# Designing a minibinder against BetI from Thalassovita

A phenylalanine, set between a histidine and a glycine at the end of a helix, is the landmark of this site on the transcriptional regulator BetI from Thalassovita. The binder is a helical miniprotein of 64 residues. All structures here are computer models, and every effect on binding is a prediction drawn from them rather than a measurement.

Target sequence: MKEQMTFDPKRRAWLQAMAEHVLREGLRDASLRPLARAAGTSDRMLIYHFGSKDGVISALLLHLAQALTSHLDEALPSGRAETAVAVVEEVRALMQSDLGQGYMRLWFDILSVAAQADGPHRQAGHVLSDLFEGWLQKRLPDPSQASAILTLYEGVLVMDALDLSARADAALDLLD

Starting binder: SDSNKEIIKKLIERIKELKKQGFNNPMYDYLLEILEEMLDSGNYSSFVIAVIAYILQTLAEEEQ

Computed backbone of the complex, before any changes:
């Protein structure tokens, strides 16, 4: 009954392999070749099944979103925290896990590509940023601070990634 | 509240309508597969729905 190319169990296996690859190695350029190699297939087969290079990246983003949703539901508290500092520290702690480190590296690669041109990486960045802001709005004691706290957290993330956590700590002191 | 099941159904119908209009991007078939699996499993994540809606909007805009 699924007579078109719409049902292909290899698509799931490919996306899972590509997701594991990017969480280990990042997504530093827009080339499909490392993704195809990770999946054990070719650039042409990926384009055939996902429509374009942008389609492959979008499908990979969707796959990662599904995985992340499950992880977040298990890892982070619901309801409002008592302080904005507590919220930032929760996300900071999550980013120290193996999975969080994979997502952090991927986030930096998304930003690097997004800074150069419009495309699926910039659009992924917008979606992920909006979702994080929405999560902050539900978790922060003052939801109106969500954009400012998101922006501050991006600086914390950068300083932590450079092993300059004292600077990240100094930024958190401003929230006191 | 919890209207995510209805949102999923509306996204399915929108994709089917685009395909009926002759738009054949393979991503539409993949998005349908995911949406149908979400209905079957009862997993109605708002985050995943938002990502799907955004991808679909982007695809539809590129075809105009």
């Amino acid at each position: 009954m699924k007579e078109q190319m719409t049902f292909d169990p290899k698509r799931r296996a490919w996306l899972q392999a590509m997701a594991e690859h990017v969480l280990r190695e990042g997504l530093r350029d827009a080339s499909l070749r490392p993704l195809a190699r990770a999946a054990g297939t070719s650039d042409r087969m990926l384009i055939y099944h996902f429509g374009s290079k942008d389609g492959v990246i979008s499908a990979l983003l969707l796959h990662l979103a599904q995985a992340l949703t499950s992880h977040l539901d298990e890892a982070l508290p619901s309801g409002r925290a008592e302080t904005a500092v507590a919220v930032v520290e929760e996300v900071r702690a999550l980013m120290q896990s193996d999975l969080g480190q994979g997502y952090m590296r991927l986030w930096f690669d998304i930003l690097s590509v997004a800074a150069q041109a419009d495309g699926p990486h910039r659009q992924a960045g917008h979606v992920l940023s909006d979702l994080f802001e929405g999560w902050l709005q539900k978790r922060l004691p003052d939801p109106s601070q969500a954009s400012a706290i998101l922006t501050l957290y991006e600086g914390v993330l950068v300083m932590d990634a450079l092993d300059l956590s004292a600077r990240a700590d100094a930024a958190l002191d401003l929230l006191d | 509240s919890d209207s995510n099941k209805e949102i999923i159904k509306k996204l399915i119908e929108r994709i089917k309508e685009l395909k009926k209009q002759g738009f054949n991007n393979p991503m539409y078939d993949y998005l349908l597969e995911i949406l149908e699996e979400m209905l079957d499993s009862g997993n109605y994540s708002s985050f995943v729905i938002a990502v799907i809606a955004y991808i679909l909007q982007t695809l539809a805009e590129e075809e105009q």

At the start, binder helix 2 lays P26, M27 and Y30 around that phenylalanine, F50, while its E33 and E37 pair with target arginines. Helix 3 covers a largely nonpolar stretch that includes the target's L61, L62 and V127. Each round edits the incumbent, the best design so far.

## Round 1: M27->Y

M27->Y is predicted to lower binding. The binder's methionine rests on the target's F50, G55 and A59, whereas the tyrosine variant has no reliable pose. A rigid ring may fit this spot less readily than a flexible chain. M27 stays.

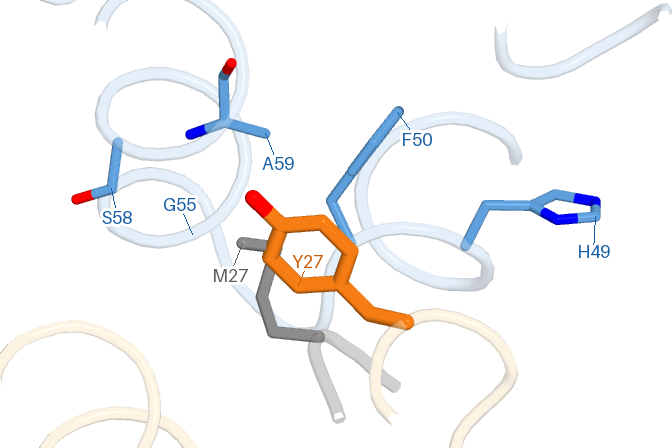
M27->Y near the target's F50, G55 and A59, with the old side chain gray, the new one orange and target residues blue. Only one of the repeated predictions is pictured each time, with dashes for its possible hydrogen bonds; some don't hold up in repeat predictions, and the text doesn't count them.

## Round 2: V51->Y

The V51->Y variant is predicted to be a far stronger binder than the incumbent. Valine, on helix 3, reaches only the target's L61 and L62. Tyrosine keeps both and extends to A65, Q123, A124 and V127, and the binder's T58 gains a hydrogen bond to Q123. The ring probably fills space between target helices that valine leaves open, outweighing the contacts lost from binder Y30 to L62 and from F47 to L68. Y51 is carried forward.

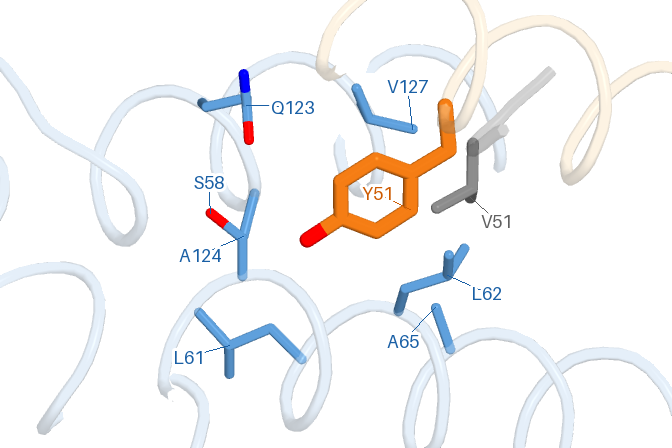
V51->Y among the target's L61, L62, A65, Q123, A124 and V127.

## Round 3: D40->S

Versus the incumbent, D40->S is expected to bind about equally well. Neither side chain at this helix 2 position holds a lasting contact with the target, which may be why removing the charge matters little. The edit is not kept.

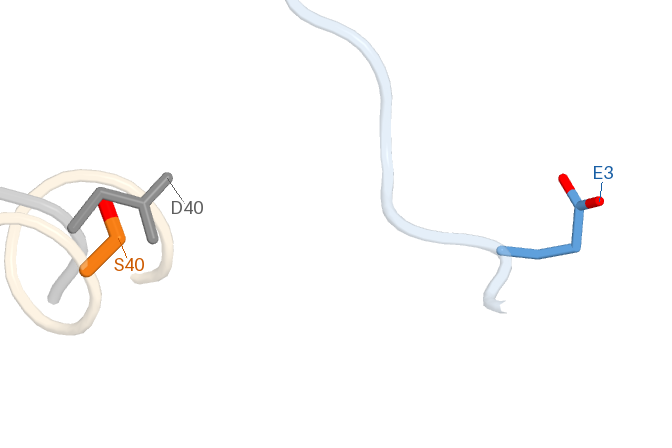
D40->S, with the target's E3.

## Round 4: D40->E and F47->P

Together, D40->E and F47->P are a predicted gain for binding. Position 40 still makes no stable contact. On helix 3, phenylalanine lies against the target's A65, V127, L128 and L131, while proline sits on V127, D130 and L131. Binder Y54 picks up P120, although Y30, I34 and E37 lose touch with F50, L62 and F7, respectively.

Proline is often comfortable at the start of a helix and may seat this one better, but neither edit is tested alone. Both enter the incumbent.

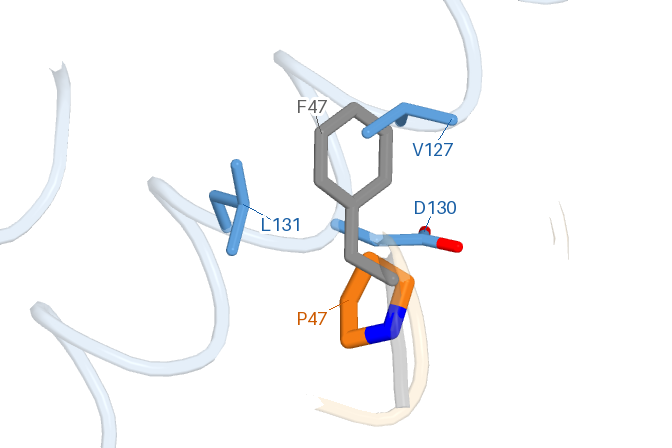
F47->P beside the target's V127, D130 and L131, with the old binder laid onto the new pose.

## Round 5: M27->L and E37->Q

Against the target, the form with M27->L and E37->Q performs worse than the incumbent in the model. Leucine only grazes F50, G55 and A59, where methionine sits snugly. Glutamine, being uncharged, gives up the salt bridge to the target's R12 and merely brushes R12 and F7. Either change could account for the loss, and both are dropped.

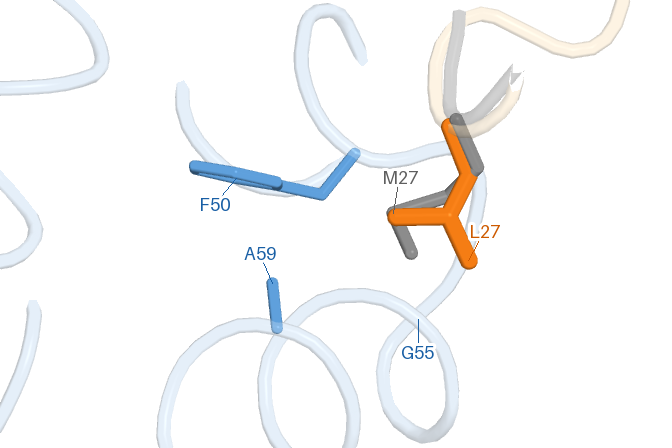
M27->L facing the target's F50, G55 and A59.

## Round 6: P47->T

For the P47->T variant, the computed affinity declines. Threonine keeps the target's V127 and L131 but loses D130, and binder Y54 comes away from P120. This suggests that proline's ring or its constrained backbone helps position helix 3. P47 stays.

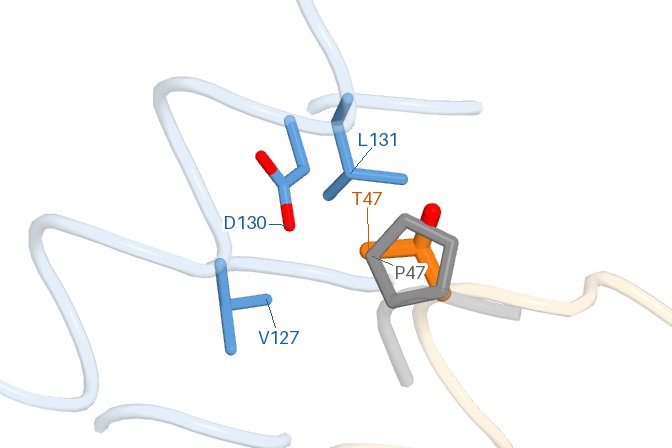
P47->T next to the target's V127, D130 and L131.

## Round 7: M27->W and Y54->T

With M27->W and Y54->T, predicted binding falls sharply. Tryptophan retains methionine's partners, adds the target's S58 and hydrogen-bonds to the backbone of F50. Threonine, however, scarcely reaches Q123, where tyrosine covers both P120 and Q123. Binder P26 also leaves G51, and I55 leaves S58.

The bulky indole may displace its neighbors, or the missing ring at 54 may be the larger cost. The incumbent stands.

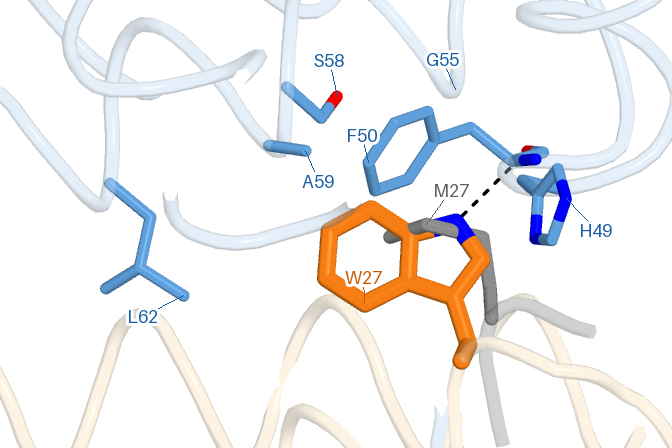
M27->W with the target's H49, F50, G55, S58, A59 and L62.

## Round 8: V48->Y and Y54->L

The variant with V48->Y and Y54->L is modelled as a weaker binder than the incumbent. Valine touches the target's Q66; tyrosine adds a hydrogen bond to it and reaches L62. Leucine at 54 keeps Q123 but loses P120, and binder P47 slips off V127. The losses may outweigh the new contacts, though the edits cannot be separated. Neither is kept.

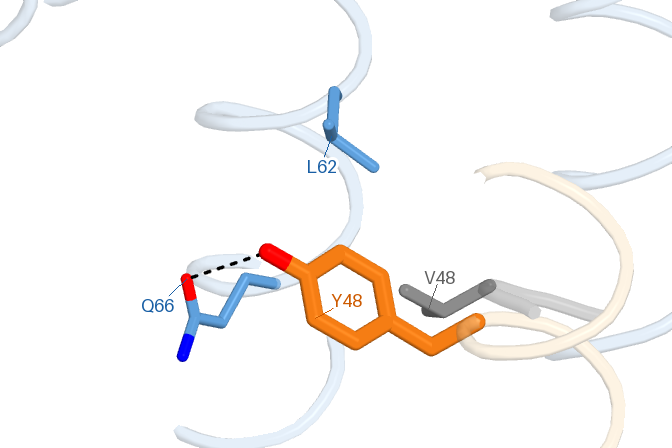
V48->Y beside the target's L62 and Q66.

## Round 9: P26->V and Y30->I

Versus the incumbent, P26->V with Y30->I is predicted to bind far worse. Valine keeps the target's H49 and F50 but not G51. Isoleucine keeps R11 and touches F50, but gives up tyrosine's contacts with L15 and A59, and binder M27 also loses A59. The pair appears to loosen helix 2 around the landmark phenylalanine, and is discarded.

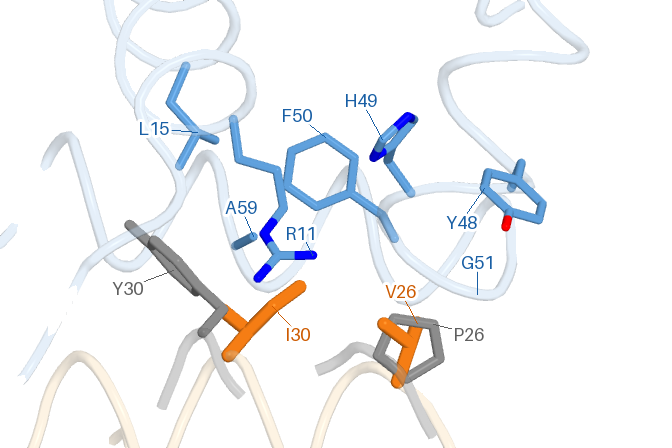
P26->V and Y30->I near the target's R11, L15, H49, F50, G51 and A59.

## Round 10: I52->R

I52->R is a large predicted loss for binding. Isoleucine, on helix 3, lies against the target's L62, while the arginine variant cannot be placed with confidence. A long, charged side chain is probably a poor partner for this leucine. I52 stays.

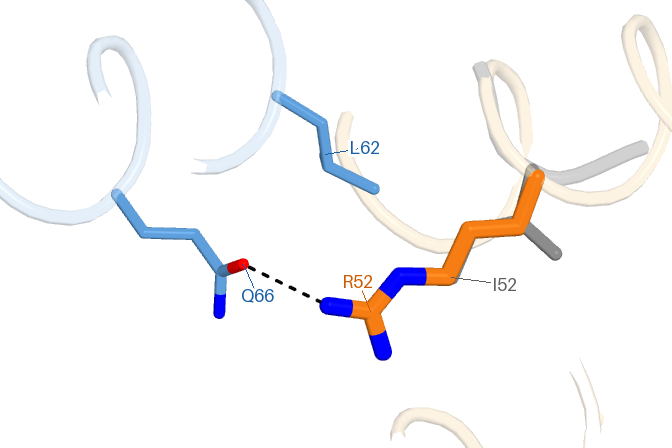
I52->R near the target's L62 and Q66.

## Round 11: I52->W

Against the target, the I52->W form is expected to perform far worse than the incumbent. Tryptophan still contacts L62, but the surroundings shift: binder M27 loses A59, Y51 loses L61 and I55 loses L62, while P26, Y30 and V48 find new partners. Nonpolar character alone seems insufficient, and the large ring likely disturbs the fit. The edit is dropped.

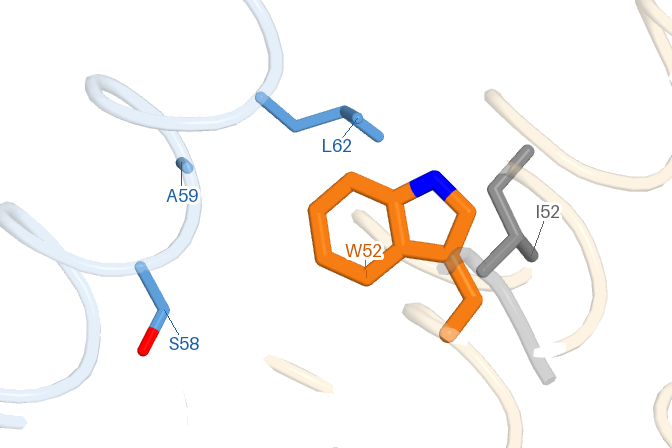
I52->W with the target's S58, A59 and L62.

## Round 12: S41->T

For the S41->T variant, predicted affinity holds steady. Neither residue at this helix 2 position engages the target consistently. Binder I34 regains contact with L62, with no evident benefit, and the incumbent is unchanged.

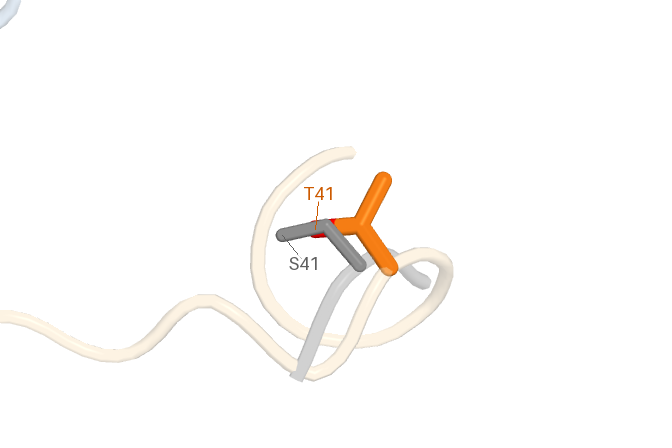
S41->T, with no target residue close enough to be drawn.

## Round 13: Y54->F

Y54->F leaves modelled binding about where it is. Phenylalanine keeps the target's P120 and Q123 and adds G119. The hydroxyl therefore seems dispensable, with the ring supplying the contact. Y54 is retained.

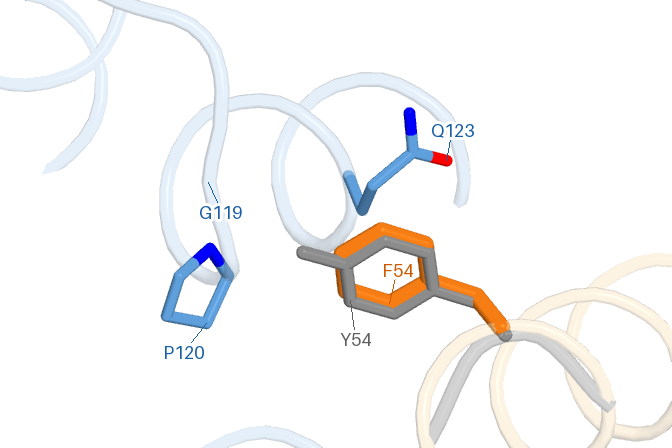
Y54->F against the target's G119, P120 and Q123.

## Round 14: I52->L

The I52->L variant is predicted to be a weaker binder than the incumbent. Both isomers lie on the target's L62, so the contacts do not explain the difference. Together with the arginine and tryptophan results, this suggests that isoleucine's particular shape matters. I52 stays.

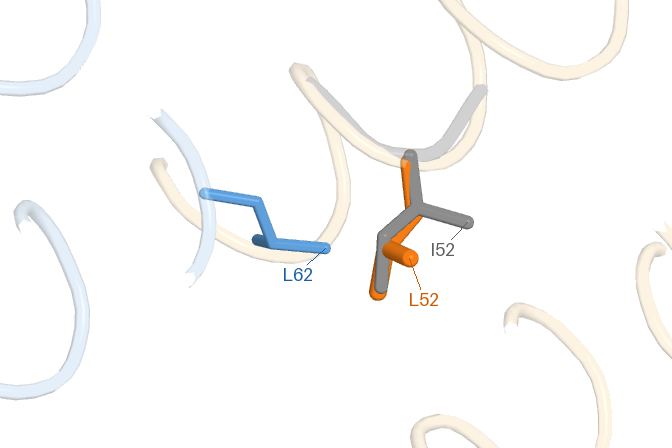
I52->L against the target's L62.

## Round 15: P26->E and D29->N

Versus the incumbent, P26->E with D29->N binds worse in the prediction. Glutamate forms a salt bridge with the target's R11 and touches Y48 and H49, but abandons proline's contacts with F50 and G51. Position 29 is marginal to the interface with either residue. Binder M27 gains a backbone hydrogen bond to H49 and loses G55. The new polar contacts may not repay the lost packing, and both edits are dropped.

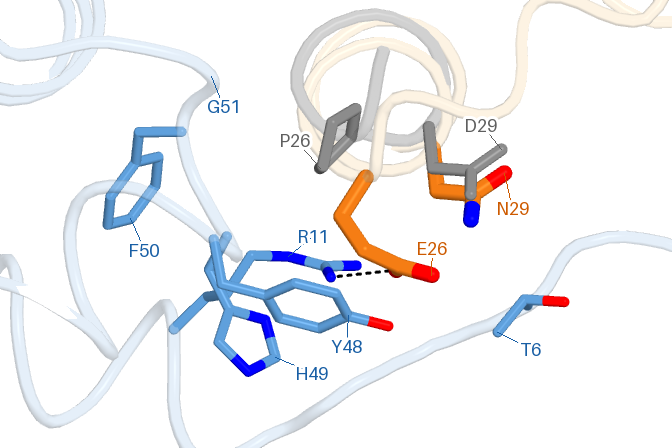
P26->E and D29->N near the target's R11, Y48, H49, F50 and G51.

## Round 16: I34->V

I34->V is a computed gain for binding. In the incumbent, this helix 2 isoleucine touches the target's Q66; the shorter valine rests on L62 instead. A nonpolar partner should suit it, but I34 also reaches L62 in variants that do not improve, so the gain may lie in a subtler fit. V34 is carried forward.

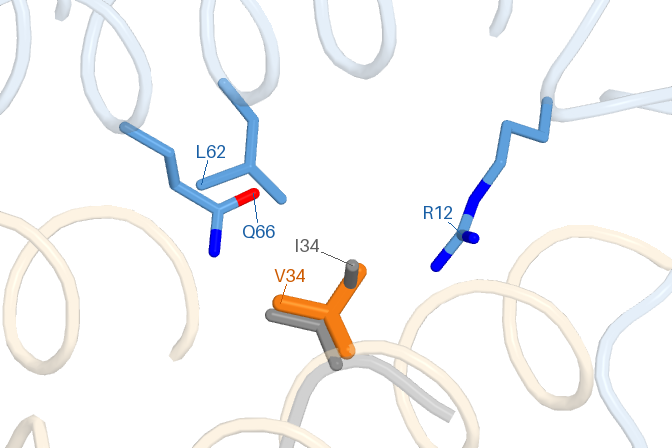
I34->V with the target's R12, L62 and Q66.

## Round 17: S45->D and Y54->F

Against the target, the form with S45->D and Y54->F is predicted to perform on a par with the incumbent. In the loop before helix 3, aspartate lies against L131, which serine only skims. Phenylalanine adds G119 and P120 to the Q123 contact, and binder V48 reaches L131. These extra contacts bring no clear advantage, and neither edit is kept.

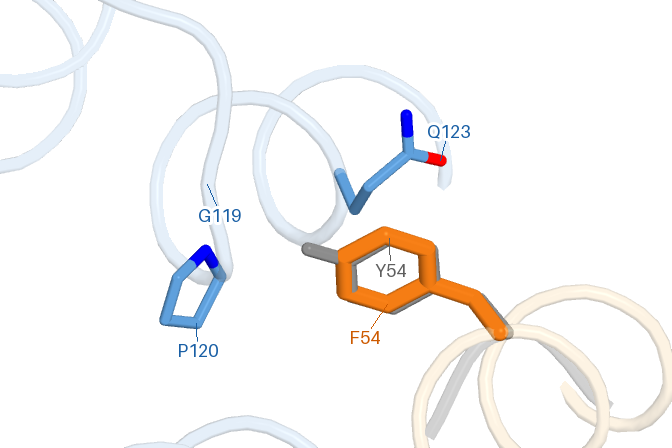
Y54->F beside the target's G119, P120 and Q123.

## Round 18: M27->P

For the M27->P variant, the expected affinity declines. Proline touches the target's H49 and F50 but not G55 or A59, and the neighboring binder P26 loses F50 and G51. Methionine's combination of reach and flexibility plausibly explains why no replacement tried improves on it. M27 stays.

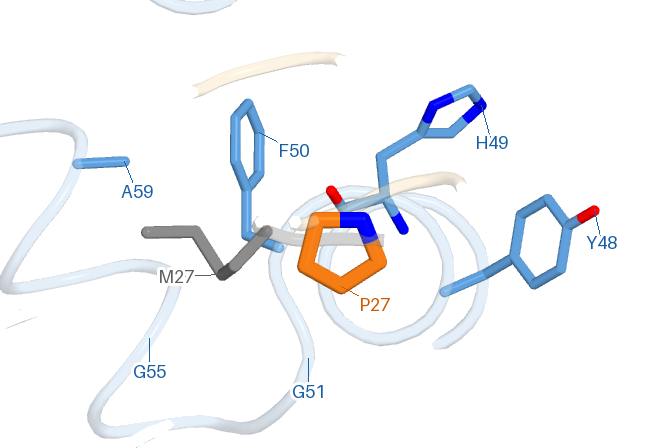
M27->P near the target's H49, F50, G51, G55 and A59.

## Round 19: E36->I

With E36->I, predicted binding is essentially unchanged. Glutamate, on helix 2, touches the target's M5; isoleucine adds F7, and binder Y54 gains G119. M5 and F7 lie in a loop near the target's N terminus, which may be too mobile to reward extra packing. The edit is not kept.

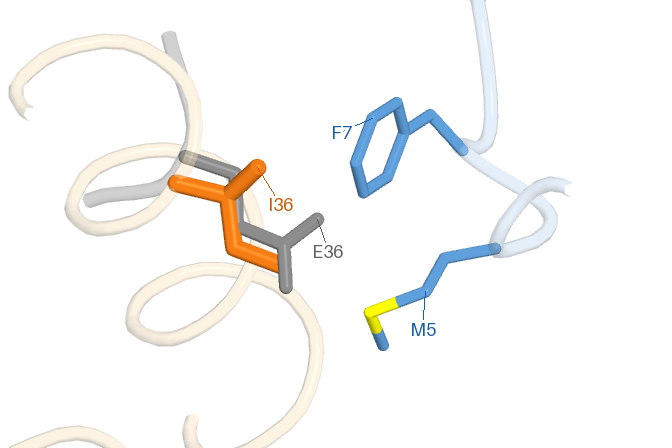
E36->I beside the target's M5 and F7.

## The final design

The best design is that of round 16, carrying I34->V, D40->E, F47->P and V51->Y. Its interface is modelled with confidence, and it is predicted to bind far better than the starting binder.

Final binder: SDSNKEIIKKLIERIKELKKQGFNNPMYDYLLEVLEEMLESGNYSSPVIAYIAYILQTLAEEEQ

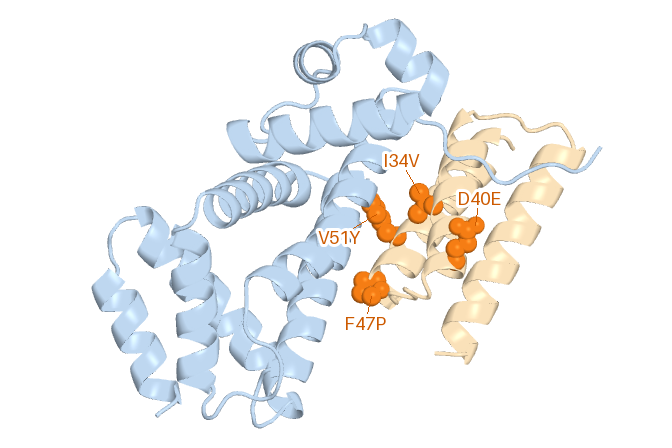
The final complex, with the target pale blue, the binder pale orange and side chains that differ from the start as orange spheres.

## What the target wants from a binder

The predictions most clearly favor tyrosine at binder position 51, bridging the target's L61 and L62 to Q123, A124 and V127; in the final model it also hydrogen-bonds to the backbone of P120. Around L62 they favor compact, beta-branched side chains, valine at 34 and isoleucine at 52. Proline suits position 47, against V127, D130 and L131. Either tyrosine or phenylalanine serves at 54, while smaller residues there appear only in unfavorable pairs.

Around the target's F50, the models favor keeping the binder's P26, M27 and Y30, although the evidence for 26 and 30 comes from paired edits. Binder E33 and E37 complement R11 and R12, but their contribution is not isolated. Positions 36, 40 and 41 tolerate the single substitutions tried.

The predictions argue against charge, bulk or even leucine at 52, against tyrosine or proline at 27, and against trading established packing for a new hydrogen bond or salt bridge.